# Nanobody design review: a strand and helix surface on a Dabb family protein

The surface this nanobody covers runs from a helix, through a short loop, onto a β-strand of its target, a Dabb family protein from Microbacteriaceae. It offers hydrophobic side chains for packing and exposed backbone for hydrogen bonds. Every structure and binding outcome here comes from computation, not experiment.

Target sequence: MIRHVVIWELLATEGPEKAAAKITITEALESLVPKIFQIRALSVNPDVGVEGNWDISLTADFDSIDDLLAYKRHPEHVIVGGVIRSLTIRRAAIDFEV

Starting nanobody: QVQLQESGGGLVQAGGSLRLSCAASGTDFSRSMVGWYRQAPGKEREFVATISSGGSTDYADSVKGRFTISRDNAKNTVYLQMNSLKPEDTAVYYCAVITYDLARGGTRFVYWGQGTQVTVSS

The predicted pose of the binder on its target:
């Protein structure tokens, strides 16, 4: 089992725009679960607001590295990736065994 | 433990109809999204249809107008009605349930059934 963790910093800094971006990213990522069969588990979690933290996270589980790579190249993921890039400044990711 | 059991597969002539069932234990389908997927020999498993807990449905383009997903929450069961079957629909059909667990950070978990074979002959 491979766990894929991604964190983002949002472009928006103001309350309403930042909240809307979090909702958009969450819904976009969650929409992938029924479309991409390689996803075994997925959660999207905004930060609770601790100063200096990143803004929003993804945690997703895959059976293998090959399934993770299939997920990353999936056409639906490519579309969602474009949406997220339009709303974010920075991205960091780590993949590990669980 | 979540367990899913598909049934209703078999051999059918092209143009025929078949109804698949997916019965669940260890989860409440009324609060879950449930889907049908299929895998033909030598191909990747692909999306066929989903039904949300609220009853909203979505279909792969290749099955729109021919397949209908439905749910019976009293029986904790989801169905796939397959009409106008084609040889290209030959596959192992899998049921999957997507649960939502607020106690575990709002994580969506996906659980798979064992699959049922559908064979469409010319």
């Amino acid at each position: 089992m491979i766990r894929h963790v991604v964190i983002w910093e949002l472009l928006a800094t103001e309350g309403p725009e930042k909240a809307a971006a979090k909702i958009t990213i969450t819904e976009a990522l969650e929409s992938l679960v029924p479309k991409i069969f390689q996803i075994r588990a997925l959660s999207v979690n905004p930060d609770v607001g601790v100063e200096g933290n990143w803004d929003i996270s993804l945690t997703a589980d895959f059976d293998s590295i090959d399934d993770l790579l299939a997920y990353k190249r999936h056409p639906e993921h490519v579309i969602v990736g474009g949406v997220i890039r339009s709303l974010t400044i920075r991205r960091a990711a780590i993949d590990f065994e669980v | 433990q979540v367990q899913l059991q598909e049934s209703g597969g078999g051999l059918v002539q092209a143009g025929g109809s078949l109804r698949l069932s997916c019965a669940a234990s260890g989860t409440d389908f009324s609060r879950s999204m449930v889907g049908w997927y299929r895998q033909a020999p030598g191909k990747e498993r692909e999306f066929v249809a989903t039904i949300s807990s609220g009853g909203s449905t979505d279909y792969a383009d290749s099955v729109k107008g021919r397949f209908t997903i439905s749910r019976d929450n009293a029986k904790n069961t989801v169905y796939l009605q397959m009409n106008s079957l084609k040889p290209e629909d030959t596959a192992v059909y899998y049921c999957a349930v997507i649960t939502y667990d607020l106690a575990r950070g709002g994580t969506r978990f996906v659980y798979w059934g064992q699959g049922t074979q559908v064979t469409v002959s010319s």

Numbering is sequential along each chain and follows no antibody scheme. At the start, the binder's CDR3 lies along the strand, with Arg108 and Val110 making backbone hydrogen bonds to target Leu42 and Arg40. Binder Met33 and Ile98 rest on target Pro34 in the helix, while framework Arg45 and Trp112 meet target Phe37 in the loop.

All edits are to the binder. Each trial is built on and compared with the reference, meaning the best design so far.

## 1. Asp58Trp and Ile98Leu

The predicted call on Asp58Trp with Ile98Leu is greatly reduced binding. In the reference, CDR2 residue Asp58 has no lasting target contact, while Ile98 in CDR3 sits against target Val33 and Pro34. The variant cannot be placed reliably on the target, and neither edit can be blamed alone. Both are dropped.

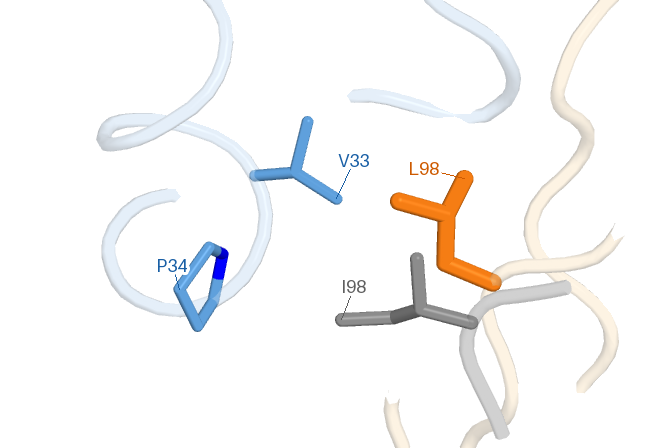
Ile98Leu beside target Val33 and Pro34, with the old side chain gray, the new one orange and target residues blue. These views use one predicted model apiece and draw its polar contacts as dashes; the text counts only contacts that most of the models share.

## 2. Phe109Tyr and Val110Leu

Judged against the reference, Phe109Tyr with Val110Leu confers diminished predicted binding. Both lie in CDR3. Tyr109 keeps the contact with target Ala41. Leu110 keeps the backbone bond to target Arg40, but its packing moves from that residue to target Phe37. Leucine may suit the strand less than β-branched valine, though the added hydroxyl at 109 could also matter. The reference stays.

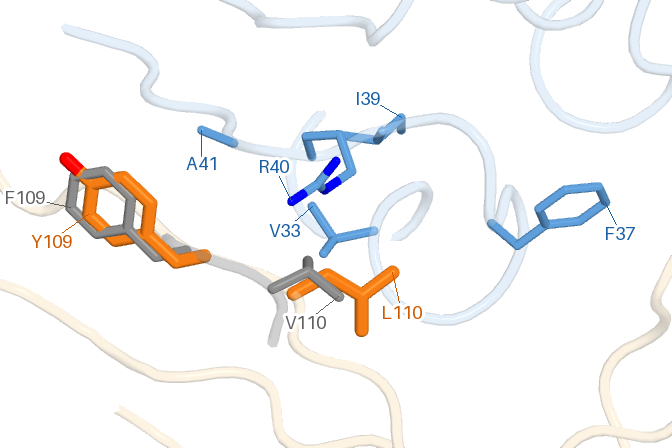
Val110Leu and Phe109Tyr with target Val33, Phe37, Ile39, Arg40 and Ala41.

## 3. Ile98Trp

Under Ile98Trp, the interface is expected to become much weaker. A large indole replaces the compact side chain lying on target Val33 and Pro34, and no dependable bound arrangement emerges. There are no new contacts to explain why, and the edit is not kept.

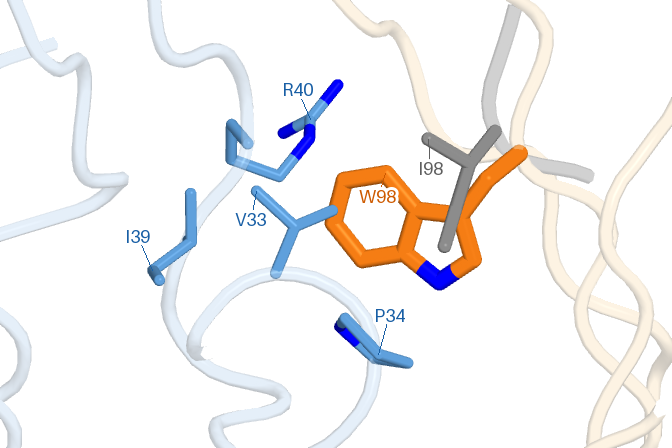
Ile98Trp with target Val33, Pro34, Ile39 and Arg40.

## 4. Thr107Ile and Val110Leu

For Thr107Ile with Val110Leu, the prediction is a large loss of binding. In the reference, CDR3 residue Thr107 rests on target Ser43, and Val110 pairs with target Arg40. The edits remove a hydroxyl and enlarge both side chains, leaving the binding mode uncertain. Val110Leu is shared with trial 2, but neither trial isolates it. Both edits are discarded.

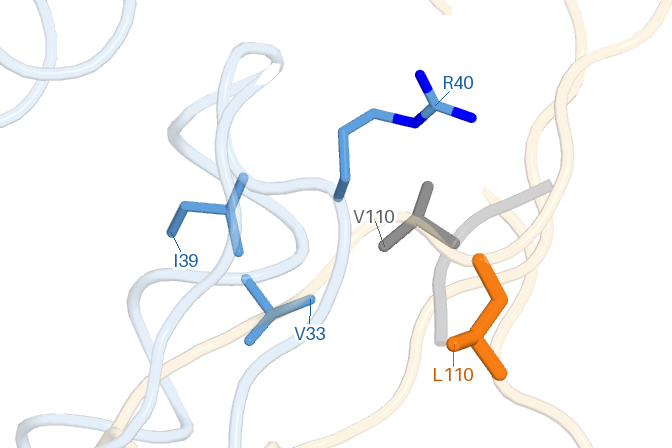
Val110Leu, laid onto the earlier design's pose, near target Val33, Ile39 and Arg40.

## 5. Thr50Trp and Phe109Leu

Compared with the reference, Thr50Trp with Phe109Leu gives far poorer modelled binding. Thr50 in CDR2 only grazes target Pro34, and Phe109 covers target Ala41. The variant has no trustworthy placement. Tryptophan may crowd position 50, but this pair cannot separate that from the loss of the ring at 109. The starting design remains the reference.

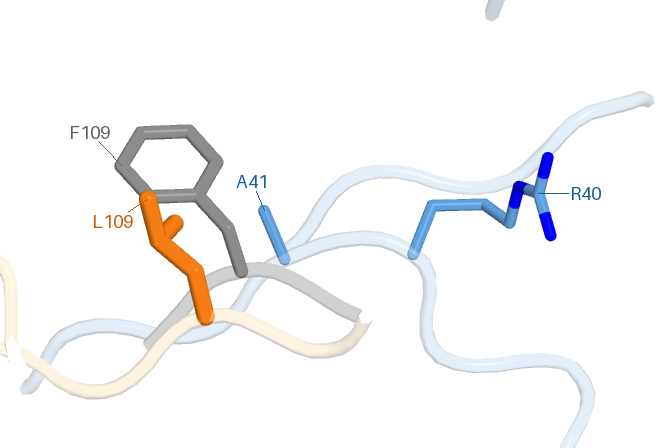
Phe109Leu beside target Arg40 and Ala41.

## 6. Met33Ile and Arg108Trp

With Met33Ile and Arg108Trp, the interface is predicted to become stronger. In CDR1, Ile33 gives up methionine's contact with target Pro34. In CDR3, Trp108 trades arginine's salt bridge to target Glu30 for a hydrogen bond, while retaining the packing on target Glu30 and Val33 and the backbone bond to target Leu42.

A rigid indole plausibly suits this mixed patch, since it can cover nonpolar surface and still donate a hydrogen bond. The gain belongs to the pair, however, and both edits enter the reference.

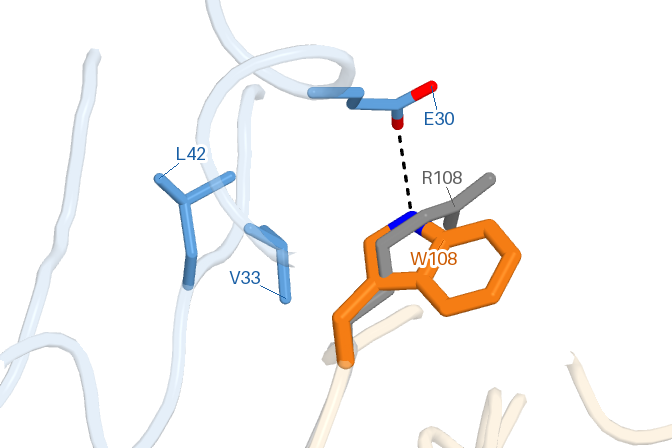
Arg108Trp with target Glu30, Val33 and Leu42.

## 7. Ile98Trp

On this reference, the predicted call on Ile98Trp is essentially unchanged binding. Trp98 keeps the packing on target Val33 and Pro34 and adds a hydrogen bond to that valine's backbone. Binder Ile33 gains contact with target Pro34, and framework Tyr37 with target Phe37. These additions bring no clear benefit, so the edit is left out. The contrast with trial 3 shows that its effect depends on the rest of the binder.

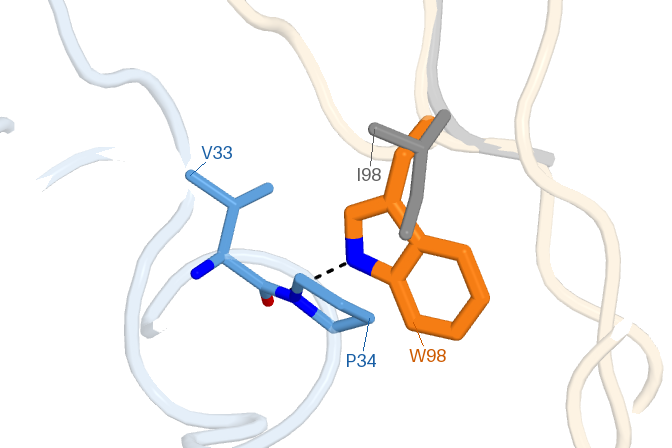
Ile98Trp against target Val33 and Pro34.

## 8. Ile98Val and Thr107Ser

Judged against the reference, Ile98Val with Thr107Ser confers sharply diminished predicted binding. Each edit removes a carbon, one from the side chain on target Val33 and Pro34, the other from that on target Ser43. Lost packing is a reasonable guess, but the variant yields no reliable complex in which to check it. Neither edit is kept.

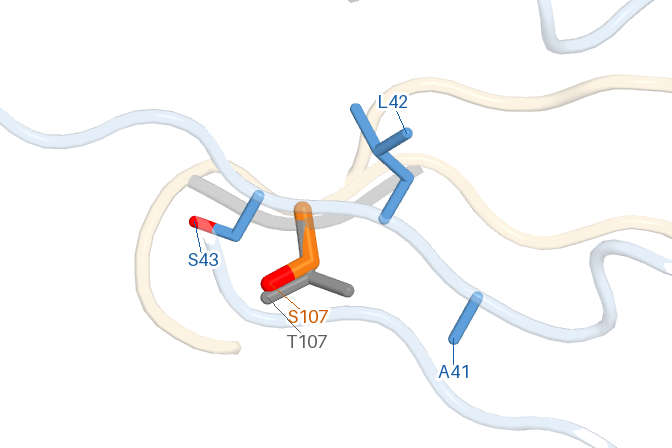
Thr107Ser near target Ala41, Leu42 and Ser43.

## 9. Gly105Ala

Under Gly105Ala, the modelled interface becomes neither clearly stronger nor weaker. This CDR3 position only brushes target Ser43 and Asn45 with either residue, so the methyl group seems to fit without finding useful surface. Glycine stays.

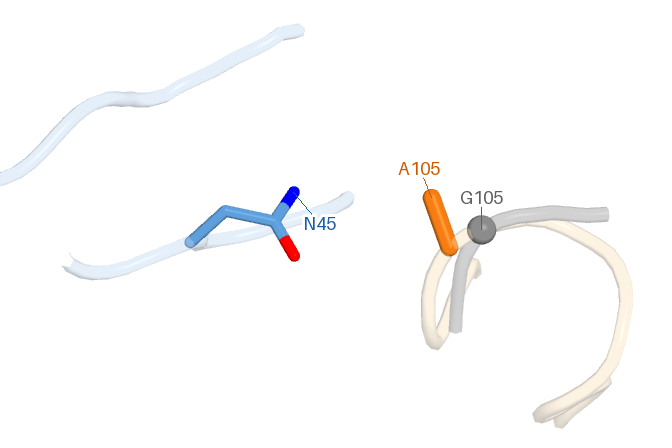
Gly105Ala near target Asn45.

## 10. Phe109Leu

For Phe109Leu alone, the prediction is about the same binding. Leucine rests on target Ala41 as phenylalanine does, suggesting that this contact does not require a ring. That casts suspicion on Thr50Trp in trial 5, although the reference there differs. Phe109 is retained.

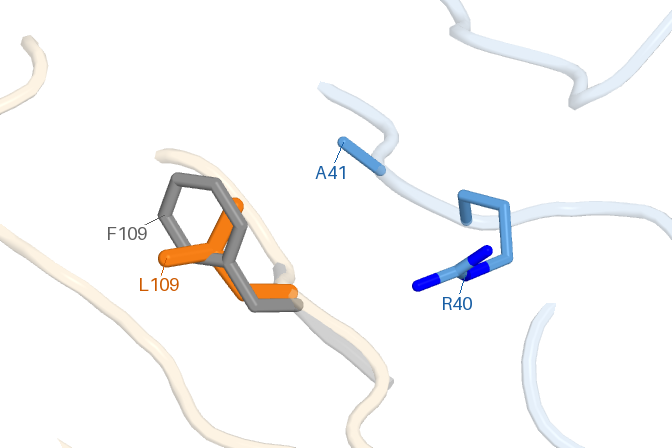
Phe109Leu with target Arg40 and Ala41.

## 11. Arg104Ser and Thr107Trp

Relative to the reference, Arg104Ser with Thr107Trp confers improved predicted binding. CDR3 position 104 has no persistent target contact before or after. Where Thr107 meets only target Ser43, Trp107 spreads over target Ala41, Leu42 and Ser43 and reaches target Arg3, Thr59 and Asp61 on other strands.

The broad indole appears to extend the interface across the sheet. It is the likelier source of the gain, though removing the charge at 104 may contribute. Both edits are carried forward.

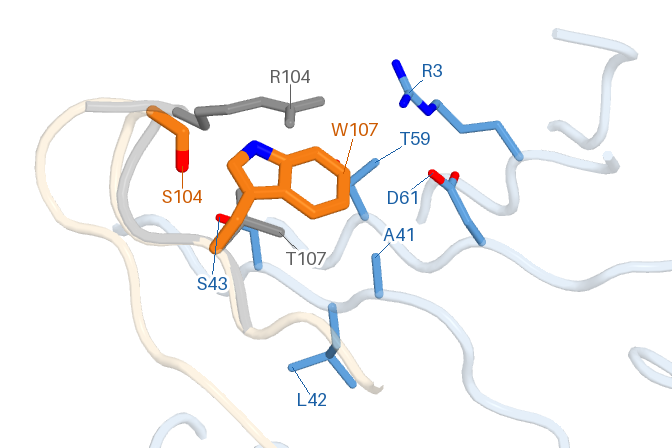
Thr107Trp and Arg104Ser with target Arg3, Ala41, Leu42, Ser43, Thr59 and Asp61.

## 12. Trp107Leu and Val110Asp

Under Trp107Leu and Val110Asp, the interface is expected to weaken greatly. The edits remove the indole from the target's sheet and put a charge where valine lies against target Arg40. Aspartate could in principle pair with that arginine, but it is a poor strand former and costly to bury. No credible bound position is found, and the reference stands.

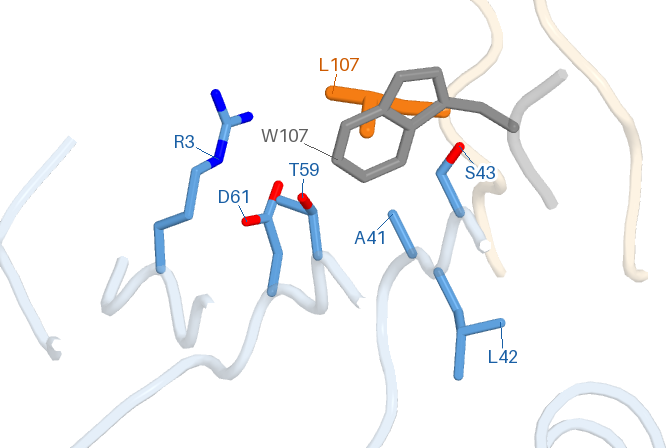
Trp107Leu, laid onto the earlier design's pose, with target Arg3, Ala41 to Ser43, Thr59 and Asp61.

## 13. Trp107Thr and Trp108Arg

The predicted call on Trp107Thr with Trp108Arg is much weaker binding. Restoring these starting residues removes both the ring on the target's sheet and the ring on target Glu30 and Val33, and the binder's placement becomes uncertain. This suggests that Ile33 and Ser104, which remain, cannot sustain the earlier gains by themselves. Both tryptophans stay.

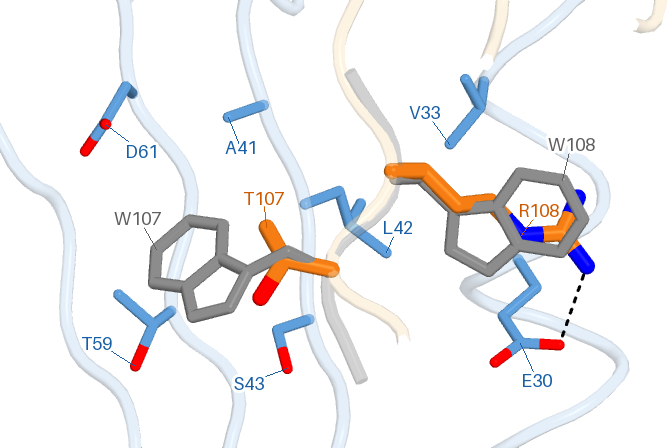
Trp108Arg and Trp107Thr with target Glu30, Val33, Ala41 to Ser43, Thr59 and Asp61.

## 14. Asp58Ser

Judged against the reference, Asp58Ser confers no appreciable change in computed binding. Neither side chain engages the target steadily from this CDR2 position, so its charge seems unimportant to the interface. The edit is not adopted.

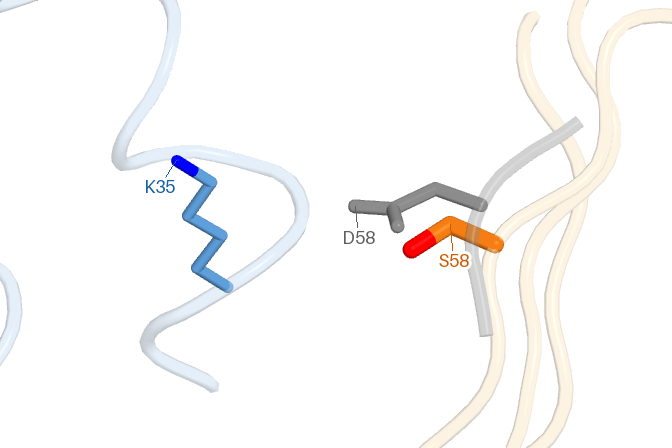
Asp58Ser shown with target Lys35.

## 15. Trp107Leu and Phe109Glu

With Trp107Leu and Phe109Glu, the interface is predicted to become weaker. Leu107 only skims target Ala41, Leu42 and Ser43, losing tryptophan's reach. Glu109 exchanges packing on target Ala41 for glancing contact with it and target Arg40. Binder Gly106 also loses its backbone hydrogen bond to target Ser43. The loop seems to loosen as nonpolar surface is removed, and both edits are dropped.

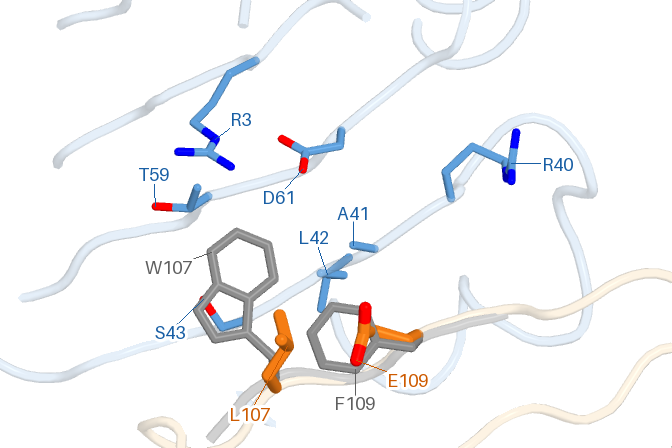
Trp107Leu and Phe109Glu with target Arg3, Arg40 to Ser43, Thr59 and Asp61.

## 16. Trp107Val and Val110Ile

For Trp107Val with Val110Ile, the prediction is a steep fall in binding. Of tryptophan's broad footprint, Val107 retains only target Ser43. Ile110 holds the backbone bond to target Arg40 but shifts its packing to target Val33 and Ile39, and binder Tyr37 stops packing against target Pro34. Lost sheet coverage is a likely cause, though it is not isolated. The reference is unchanged.

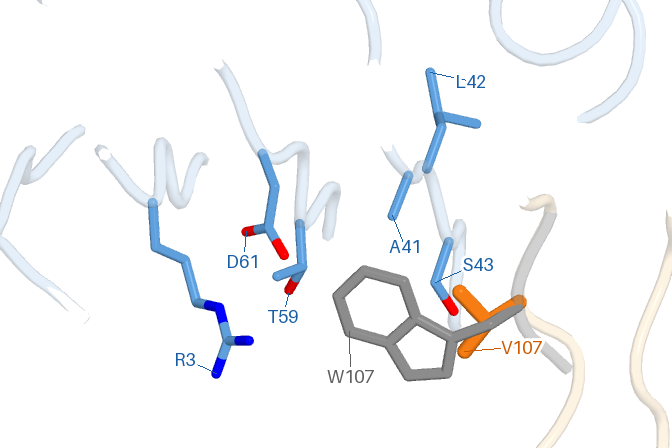
Trp107Val with target Arg3, Ala41 to Ser43, Thr59 and Asp61.

## 17. Trp107Glu

Compared with the reference, Trp107Glu confers greatly diminished predicted binding. No reliable complex is obtained, and this single edit ties the loss to position 107. Glutamate lacks the flat surface that tryptophan lays across the sheet, and it may also be repelled by target Asp61. Trp107 remains.

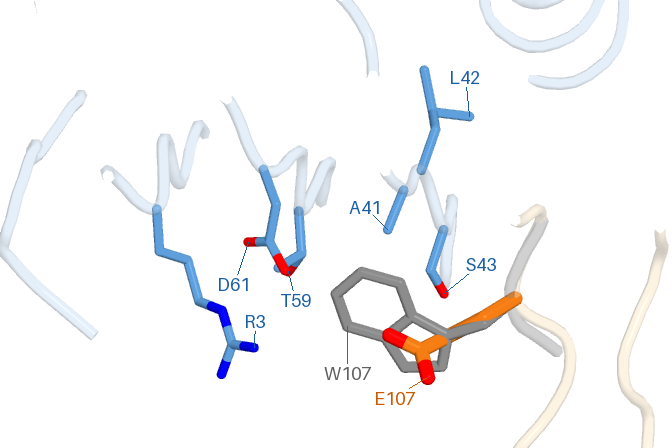
Trp107Glu with target Arg3, Ala41 to Ser43, Thr59 and Asp61.

## 18. Ile98Trp

Under Ile98Trp, the modelled interface now becomes stronger. Trp98 again covers target Val33 and Pro34 and donates a hydrogen bond to the valine's backbone, which isoleucine's side chain cannot do. Binder Ile33 gains target Pro34. Binder Tyr37 moves its packing from target Pro34 to target Phe37 and bonds to the backbone of target Lys35.

These contacts largely repeat trial 7, so they only partly explain the different outcome. The reference has since gained Ser104 and Trp107, and a better anchored CDR3 may let the added ring pay off. Ile98Trp is carried forward.

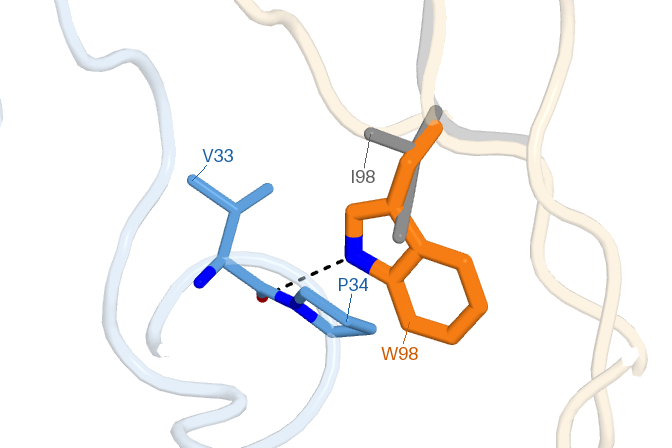
Ile98Trp beside target Val33 and Pro34.

## 19. Gly106Leu and Phe109Leu

The predicted call on Gly106Leu with Phe109Leu is severely reduced binding. In the reference, the backbone of Gly106 in CDR3 bonds to target Ser43, and Phe109 lies on target Ala41. The variant cannot be positioned with confidence. Since Phe109Leu is about neutral on an earlier reference, Gly106Leu is the likelier cause, perhaps through crowding or reduced backbone freedom. Neither edit is kept.

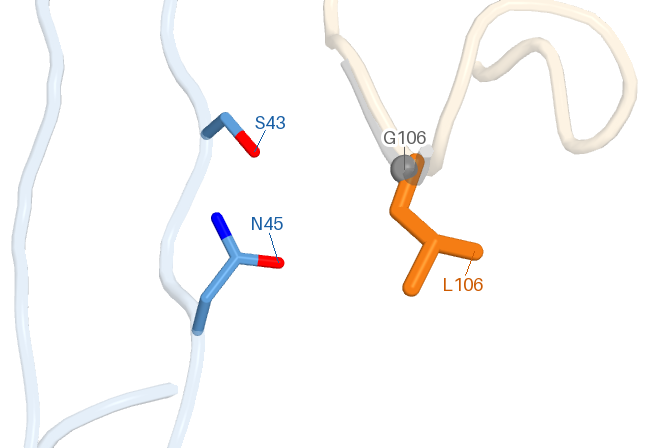
Gly106Leu near target Ser43 and Asn45.

## The final design

The best design comes from trial 18 and carries Met33Ile, Ile98Trp, Arg104Ser, Thr107Trp and Arg108Trp. Its predicted binding is far better than the starting nanobody's, and its interface is modelled with confidence.

Final sequence: QVQLQESGGGLVQAGGSLRLSCAASGTDFSRSIVGWYRQAPGKEREFVATISSGGSTDYADSVKGRFTISRDNAKNTVYLQMNSLKPEDTAVYYCAVWTYDLASGGWWFVYWGQGTQVTVSS

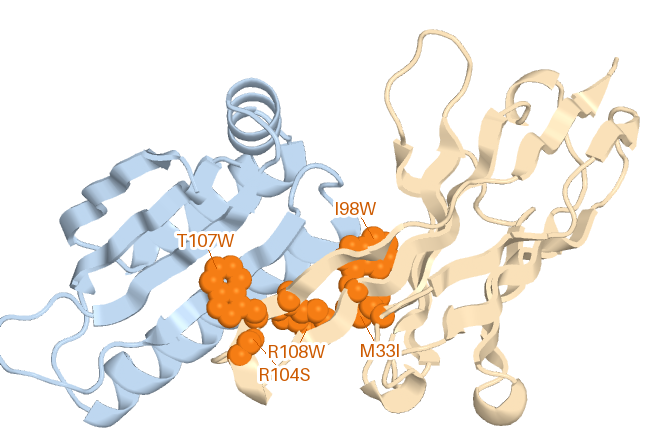
The whole final complex, with the target pale blue, the binder pale orange and side chains that differ from the start as orange spheres.

## What this target wants from a binder

The predictions favor a CDR3 that pairs with the target's strand and lays broad rings on the surface around it. The backbones of binder residues 108 and 110 bond to target Leu42 and Arg40, and those of Gly105 and Gly106 to target Asn45 and Ser43. Framework Tyr37, Glu44, Arg45 and Trp112 gather around target Phe37, although no trial tests them.

Tryptophan at binder position 107, covering the sheet, is the clearest preference. Tryptophan at 108 appears to suit target Glu30 and Val33, though the evidence comes from paired edits. Tryptophan at 98 offers packing and a hydrogen bond at the target's helix, but improves predicted binding only in the design that already has the other two.

Position 109 accepts phenylalanine or, in one background, leucine, while Asp58Ser and Gly105Ala change little. Valine at 110 and glycine at 106 are the safer choices, since every replacement, always made with a second edit, lowers predicted binding. The predictions disfavor smaller or acidic residues at 107 and, less certainly, acidic residues at 109 or 110 and tryptophan at 50 or 58.